The target is CMP95_11285, a UPF0250 family protein from Gammaproteobacteria. Its site in this run was the face of a helix and the neighbouring loops and strands, and the binder was an antibody Fv.

Target sequence: MNNRIPLENLKIQFPCEYPIKVIGTTSPKFFMTVMQILLKYDPSLSLAKTSERMSREGKYTSITFQFFAQGEQQLKSMFAELKNCSMVRLVL

Starting Fv: VH: QVQLVQSGAEVKKPGSSVKVSCKASGGTFSFSMMSWVRQAPGQGLEYLGWIIPAFDYTKYNEKFKGRVTITADKSTSTAYMELSSLRSEDTAVYYCARLDINEELDSLDFYWGQGTMVTVSS VL: DVVMTQSPLSLPVTLGQPASISCRSSQSLLADKGNNELYWFQQRPGQSPRRLIYKGSDRSSGVPDRFSGSGSGTDFTLKISRVEAEDVGVYYCMQAVQDIMTFGQGTKLEIK

Folding the sequences together gives this model.
């Protein structure tokens, strides 16, 4: 307990740059879908704040980006939309 | 109403290059996947690659070994495909296609240009 | 690469009779959430391709209900319940589970 804080007890100070990682099935839809959702919640998003990595077998792709988060509800709505996508396996 | 209009037919010699244009109207160009697909006479469809213009983000079919370059000009809503070191096997109709995510249907919507015939002969 | 294999490659059909086209992929086309990333296209003579089916079984807007798609994973079928003269053309399946999409070889449908 002393060296670990449950995630729901962490206080996030808004606004902030929030690191997000999205992992999903490699496809043309994956990048487009993820970026369209992120831009809906952060219109200031730029490619300079993103990086992409493919798994060693090429089946999965991850996108990591610094998202400009303005509130808890914004983040929760964005995470819910990402997790509902057929190509998205994991959002961290 | 998305419309894609491609540049006219080309006749080229082996070893040269061709650059085909595709002007999009209607809808959003910058966040679409602007794609290039070819079809040799009597043959099937073969993907060359695509670009998402907003991010200058490209993917290419490895079969072409760096001979294909896809670019976009957001100010004119025009995508380009350049194929270099042309061979007679590159004779084909070259289609551009705009692909959009349809979020309601969880699908890709396809809008095709009219095709550009490129003939490579000596 | 995911290889898409169609059969038959040539399909002569009597007007008004059913037609069936098979498409097999070398890898599963199921996304993690259960959708099949499989599309069917029709290319009429002298025209650009047109999407008929998405997600393996869902008809595009304006596609007659005599067209149906079925299957999952690696095995898919396009059926035309009653072939009409306007159905002449080449039919392609296409996978969308890789960065670069690939098509089957095409099935040429003709009225005999």
């Amino acid at each position: 307990m002393n060296n670990r804080i449950p995630l729901e007890n962490l206080k996030i100070q808004f606004p902030c740059e929030y690191p997000i990682k999205v992992i999903g099935t490699t496809s043309p839809k994956f990048f487009m879908t993820v970026m369209q959702i992120l831009l809906k919640y952060d219109p200031s998003l730029s490619l300079a704040k993103t990086s992409e990595r493919m798994s060693r077998e090429g089946k999965y792709t991850s996108i990591t980006f610094q998202f400009f988060a303005q509130g808890e509800q914004q983040l929760k709505s964005m995470f819910a939309e990402l997790k509902n996508c057929s190509m998205v396996r994991l959002v961290l | 109403q998305v419309q894609l209009v491609q540049s006219g037919a080309e006749v080229k010699k082996p070893g040269s290059s061709v650059k085909v244009s595709c002007k999009a109207s209607g809808g959003t160009f910058s966040f679409s996947m602007m794609s290039w697909v070819r079809q040799a006479p009597g043959q099937g469809l073969e993907y060359l690659g695509w670009i998402i213009p907003a991010f200058d983000y490209t993917k290419y079919n490895e079969k072409f070994k760096g001979r294909v370059t896809i670019t976009a000009d957001k100010s004119t809503s025009t995508a380009y495909m350049e194929l270099s070191s042309l061979r007679s096997e590159d004779t084909a109709v070259y289609y551009c296609a705009r692909l959009d995510i349809n979020e309601e249907l969880d699908s890709l919507d396809f809008y095709w240009g009219q095709g550009t015939m490129v003939t490579v002969s000596s | 690469d995911v290889v898409m294999t169609q059969s038959p490659l040539s399909l002569p059909v009597t007007l008004g009779q059913p037609a069936s086209i098979s498409c097999r992929s070398s890898q599963s086309l199921l996304a993690d959430k259960g959708n099949n990333e499989l599309y069917w296209f029709q290319q009429r003579p002298g025209q650009s391709p047109r999407r008929l089916i998405y997600k393996g079984s869902d008809r595009s807007s304006g596609v007659p209900d005599r067209f149906s798609g079925s299957g999952s994973g690696t095995d898919f079928t396009l059926k035309i319940s009653r072939v009409e003269a306007e159905d002449v053309g080449v039919y392609y399946c296409m996978q969308a589970v890789q960065d670069i999409m690939t098509f089957g070889q095409g099935t040429k449908l003709e009225i005999k």

All structures and changes in binding were predicted computationally, and none was measured at the bench. Numbering is sequential along each chain. Antibody residues are marked VH or VL, and unmarked residues are the target's. Each round began from the baseline, the best design up to that point.

## Round 1: VH 101 and 106

VH Ile101His changed a CDR-H3 residue lying against Lys29, Met32 and Gln36. VH Asp106Asn neutralized one that held Lys29 by a salt bridge and a backbone hydrogen bond, and also hydrogen-bonded to Ser86. Predicted affinity fell. The variant could not be placed reliably, so the loss of charge beside Lys29 is only a possible cause.

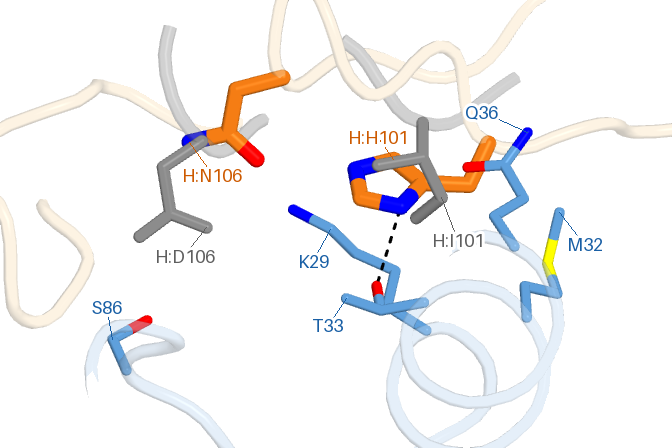
VH Ile101His and Asp106Asn near Lys29, Met32 and Ser86, with old side chains gray, new ones orange and target residues blue. Throughout, dashed lines are the polar contacts of just the one model drawn; a bond that most other predictions lack is treated as absent in the text.

## Round 2: VH 52 and VL 33

VH Ile52Val shortened a side chain touching Phe31. VL Lys33Met removed an amine from a residue that hydrogen-bonded to the backbone of Lys83 and Val88. The pair underperformed in silico. Its binding geometry was uncertain, and either change could have been responsible.

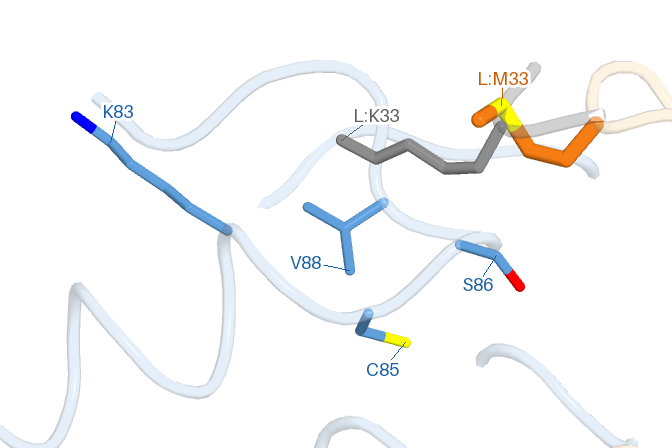
VL Lys33Met beside Lys83, Cys85, Ser86 and Val88.

## Round 3: VL 31 and 33

VL Ala31Tyr enlarged a residue that grazed Ser86 and Met87, while VL Lys33His replaced the lysine bonded to the nearby target backbone. Computed binding went down. Two rings may have crowded this loop, though there was no dependable pose to show it.

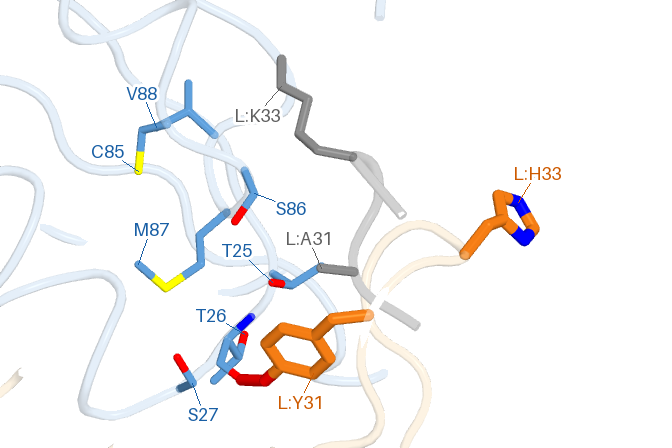
VL Ala31Tyr and Lys33His with Thr25, Ser86 and Met87.

## Round 4: VL 31 and 96

VL Ala31Ser and VL Ala96Asp added polarity at two marginal contacts, the first with Ser86 and Met87, the second with Ser27. The variant came out behind in the prediction. Its placement was unresolved, and such light contacts do not explain the loss.

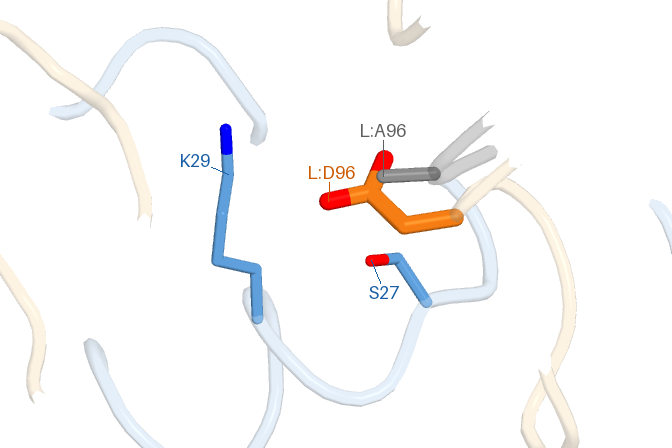
VL Ala96Asp near Ser27 and Lys29.

## Round 5: VL 37 and 96

VL Glu37Asp shortened an acid that salt-bridged Lys29 and touched Met87, and VL Ala96Ile added bulk beside Ser27. Predicted binding was greatly reduced. No trustworthy pose emerged, but the shorter acid may have fallen short of Lys29, or the isoleucine may have lacked room.

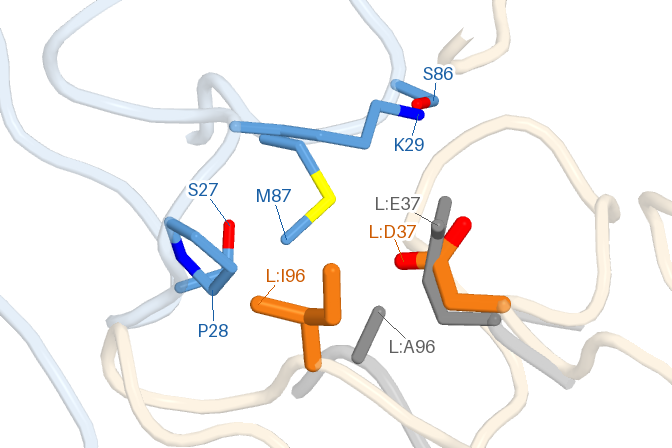
VL Glu37Asp and Ala96Ile, superposed on the earlier design's pose, near Ser27, Lys29 and Met87.

## Round 6: VH 33 and 106

VH Met33Phe put a rigid ring where a flexible chain met Pro28 and Met32. VH Asp106Ala removed a carboxylate paired with Lys29. Computed binding dropped, leaving the starting design as the baseline. Poor ring fit and the missing charge are both plausible causes, but the modelled complex was too uncertain to tell.

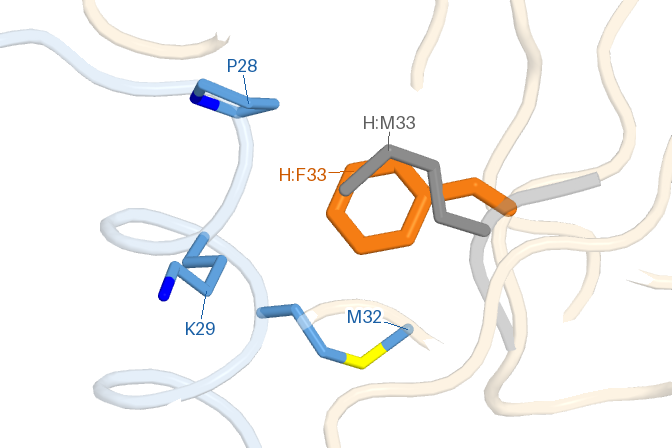
VH Met33Phe with Pro28, Lys29 and Met32.

## Round 7: VH 101 and VL 33

VH Ile101Leu moved the branch point of the side chain against Lys29, Met32 and Gln36. VL Lys33Tyr replaced the lysine that lay along Cys85 and Ser86 and bonded to the neighbouring backbone. Predicted affinity rose sharply, and both substitutions entered the baseline.

The leucine kept the isoleucine's contacts and added Thr33. The tyrosine gave up the backbone bonds to lie across Thr25, Lys29, Ser86 and Met87. Contacts shifted elsewhere too, with VH Phe55 reaching Leu45 and VH Asp106 releasing Ser86. A better overall fit seems likely, but neither substitution can be credited alone.

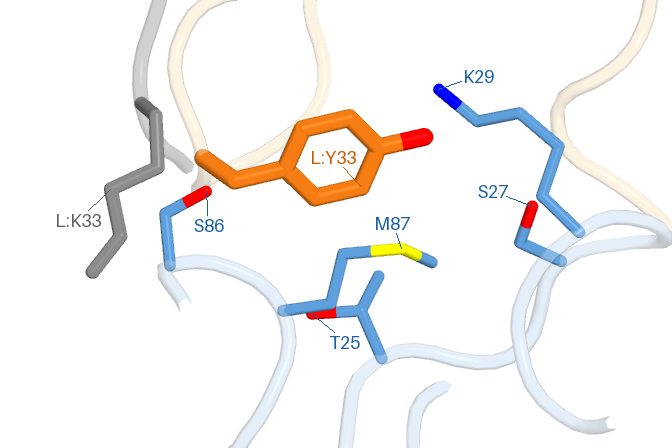
VL Lys33Tyr among Thr25, Lys29, Ser86 and Met87, with the old binder superposed on the new pose.

## Round 8: VH 31 and VL 98

VH Phe31Thr removed a ring from Met35 and Leu39, and VL Gln98Arg lengthened a residue that only brushed Pro28. This variant outperformed the baseline in silico and replaced it.

The threonine met Gln36, while the arginine ran along Gly58 and Lys59 and hydrogen-bonded to the Glu57 backbone. VH Trp50 also gained contact with Phe31. Engaging another target loop may have outweighed the loss of the ring.

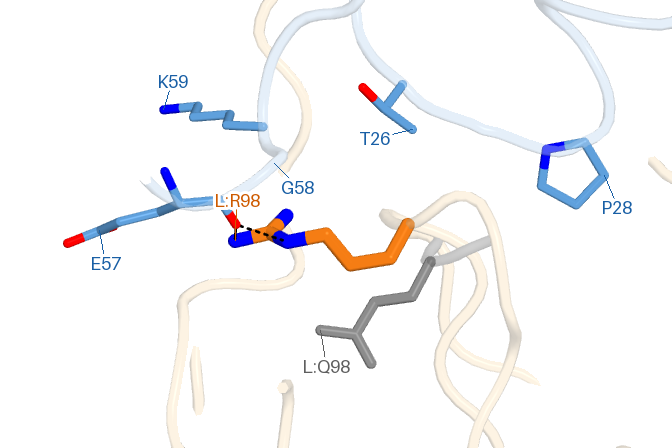
VL Gln98Arg with Pro28, Glu57, Gly58 and Lys59.

## Round 9: VH 54 and 55

VH Ala54Leu enlarged a residue at the edge of Leu39. VH Phe55Lys replaced a ring seated in a largely hydrophobic patch that included Met35, Leu39, Leu45, Leu47 and Phe65. Computed binding went down steeply.

Although the leucine reached Leu39 and Leu47, the lysine retained only Leu47. Trading broad nonpolar packing for a charge probably cost more than the leucine could repay.

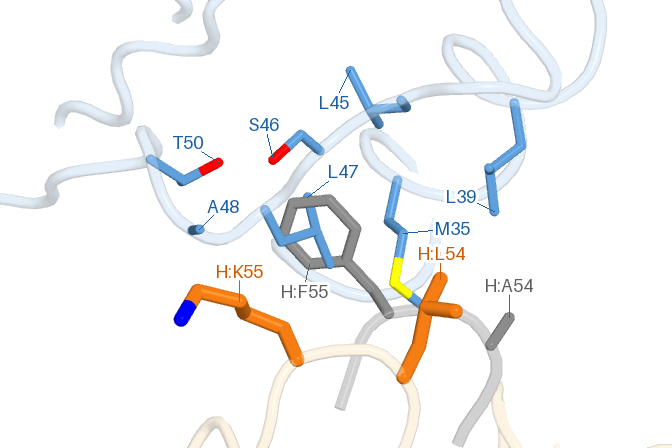
VH Ala54Leu and Phe55Lys near Met35, Leu39, Leu45 and Leu47.

## Round 10: VL 32 and 33

VL Asp32Glu extended an acid that salt-bridged Lys59 and Arg89 and hydrogen-bonded to Tyr60. VL Tyr33Lys restored lysine where the ring covered Thr25, Lys29, Ser86 and Met87. Predicted binding was essentially unchanged, and the baseline stood.

The glutamate kept only Arg89, but the lysine bonded to the backbone of Lys83 and Cys85, and VH Asp106 regained Ser86. These polar contacts may have offset the losses.

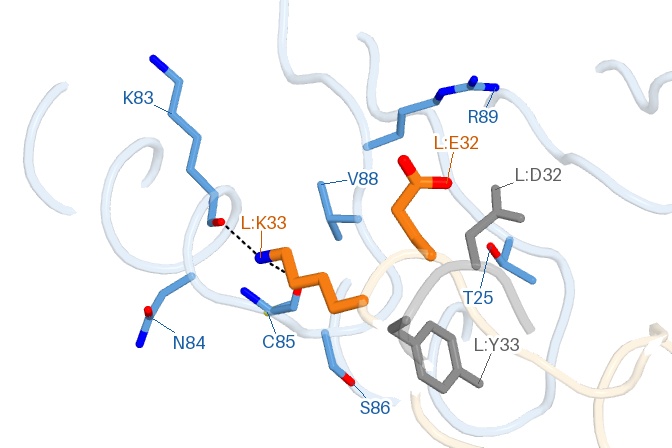
VL Asp32Glu and Tyr33Lys with Lys83, Cys85, Ser86 and Arg89.

## Round 11: VH 55 and VL 99

VH Phe55Met put a flexible chain in the hydrophobic patch, and VL Asp99Ile removed a charge next to Phe31 and Met54. The variant came out about level in the prediction and was not kept.

The methionine preserved much of the ring's packing and made a backbone-to-backbone hydrogen bond with Leu47, while the isoleucine kept the aspartate's partners. The patch apparently did not require an aromatic residue.

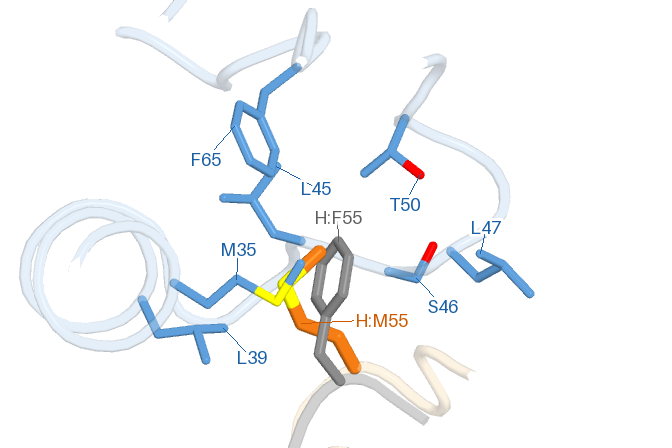
VH Phe55Met among Met35, Leu39, Leu47 and Phe65.

## Round 12: VH 101 and 106

VH Leu101Glu introduced an acid against Lys29, Met32 and Thr33, and VH Asp106Glu lengthened a salt-bridge partner of Lys29. Computed binding hardly moved, so neither was retained.

VH Glu101 lost Met32 but hydrogen-bonded to Thr33. VH Glu106 kept the backbone bond to Lys29 without the salt bridge. That particular ion pair thus seemed dispensable, perhaps because negative charge remained nearby.

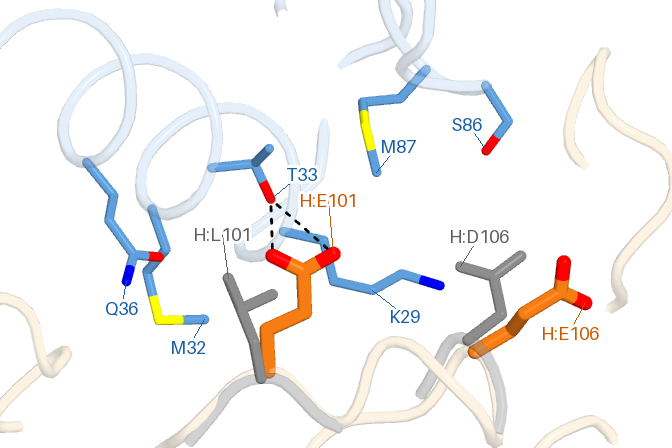
VH Leu101Glu and Asp106Glu around Lys29, Met32 and Thr33.

## Round 13: VH 55 and 99

VH Phe55Pro exchanged the aromatic ring in the hydrophobic patch for a compact aliphatic one. VH Leu99Gly removed a side chain that scarcely reached Pro28 and Met32. Predicted binding improved, and both were carried forward.

The proline still met Met35, Leu39 and Leu47, the glycine grazed Met32, and VH Leu108 gained contact with Met32. The contacts alone do not explain the improvement. Proline may have stiffened CDR-H2, or glycine may have let CDR-H3 settle against the helix.

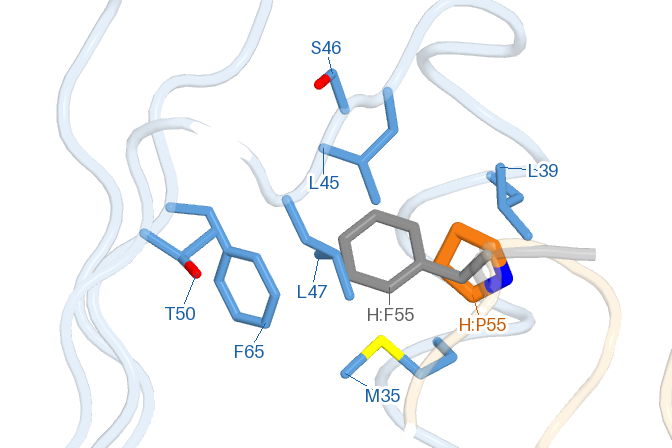
VH Phe55Pro with Met35, Leu39, Leu47 and Phe65.

## Round 14: VL 33 and 97

VL Tyr33Asp replaced the ring spanning Thr25, Lys29, Ser86 and Met87, and VL Val97Ser altered a glancing contact with Thr26 and Gly58. Predicted affinity held roughly steady, and the baseline remained.

The serine stayed peripheral. The aspartate kept Ser86 and formed a salt bridge to Lys29, possibly compensating for reduced packing and a lost bridge between VL Asp32 and Lys59.

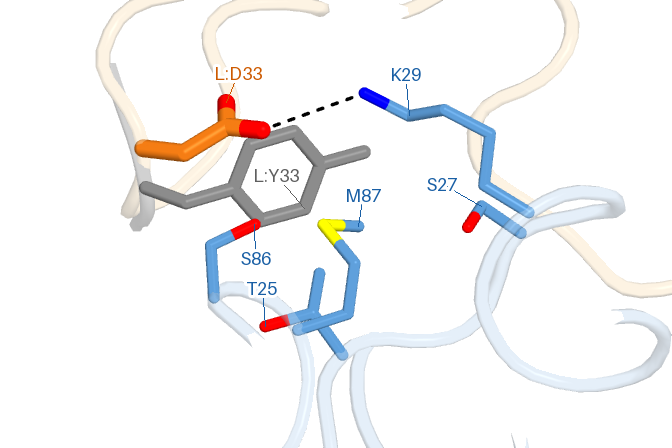
VL Tyr33Asp near Thr25, Lys29, Ser86 and Met87.

## Round 15: VH 55 and VL 33

VH Pro55Gly removed the ring touching Met35, Leu39 and Leu47, while VL Tyr33Glu put an acid in the tyrosine's place by Lys29 and Ser86. The pair came out far behind in the prediction.

The glycine merely skimmed Leu47, and the glutamate touched Ser86 and Met87 without bridging to Lys29. An uncovered patch and a looser loop are plausible causes, although the glutamate may share the blame.

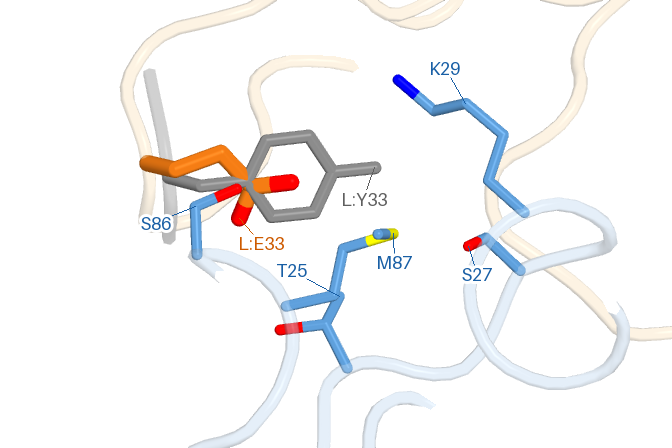
VL Tyr33Glu beside Lys29, Ser86 and Met87.

## Round 16: VH 55 and 57

VH Pro55Ala trimmed the residue against Met35, Leu39 and Leu47. VH Tyr57Phe took the hydroxyl from a ring that touched Phe31, Met35 and Leu47 and hydrogen-bonded to Glu52. In silico, the variant underperformed.

The alanine made only faint contact with the patch, and the phenylalanine kept its hydrophobic partners but lost Glu52. Either loss could account for the decline.

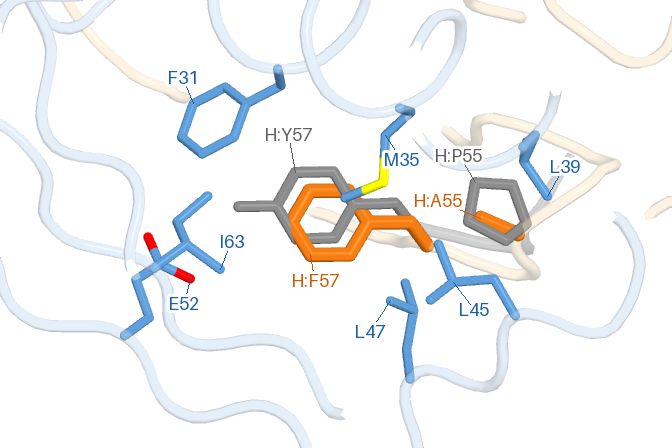
VH Pro55Ala and Tyr57Phe with Phe31, Met35, Leu47 and Glu52.

## Round 17: VH 54 and 106

VH Ala54Gly removed a methyl group at the fringe of Met35 and Leu39, and VH Asp106Leu made a salt-bridge partner of Lys29 nonpolar. Predicted affinity fell sharply.

The glycine remained marginal. The leucine touched Met87 but lost both the salt bridge and the backbone bond to Lys29. Leaving that lysine less well paired probably mattered, though added flexibility in CDR-H2 could have contributed.

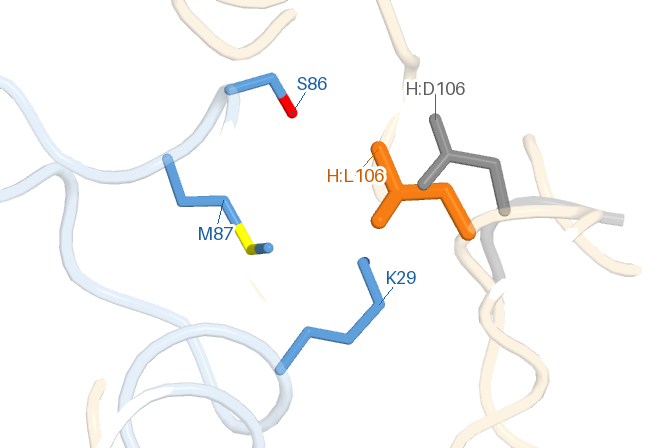
VH Asp106Leu with Lys29, Ser86 and Met87.

## The final design and the target's preferences

The best design was that of round 13, with predicted binding far above that of the start. It carried VH Phe31Thr, Phe55Pro, Leu99Gly and Ile101Leu, together with VL Lys33Tyr and Gln98Arg.

Final Fv: VH: QVQLVQSGAEVKKPGSSVKVSCKASGGTFSTSMMSWVRQAPGQGLEYLGWIIPAPDYTKYNEKFKGRVTITADKSTSTAYMELSSLRSEDTAVYYCARGDLNEELDSLDFYWGQGTMVTVSS VL: DVVMTQSPLSLPVTLGQPASISCRSSQSLLADYGNNELYWFQQRPGQSPRRLIYKGSDRSSGVPDRFSGSGSGTDFTLKISRVEAEDVGVYYCMQAVRDIMTFGQGTKLEIK

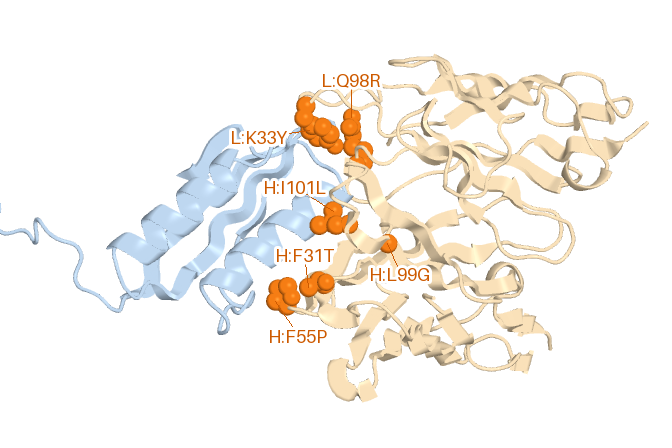
The final complex, with the target pale blue, the Fv pale orange and side chains that differ from the start as orange spheres.

Because substitutions came in pairs, preferences at single positions are inferences. The predictions favor acids around Lys29, supplied in the confidently modelled final complex by VH Asp106 and VL Glu37. Glutamate was tolerated at VH 106 alongside another new acid, whereas every variant with a neutral residue there lost predicted affinity.

They also favor nonpolar cover for Pro28, Phe31 and Met32, provided between them by VH Met33, Trp50, Ile52, Leu101 and Leu108. At the patch of Met35, Leu39 and Leu47, they favor proline, phenylalanine or methionine at VH 55, with a tyrosine at VH 57 that can also bond to Glu52. Toward the rim, VL Arg98 reached the Glu57 backbone, and VL 33 accommodated tyrosine, lysine or aspartate, each through different contacts.

The predictions argue against lysine, glycine or alanine at VH 55, against removing the charge at VH 106, and against shortening VL Glu37 while enlarging VL Ala96.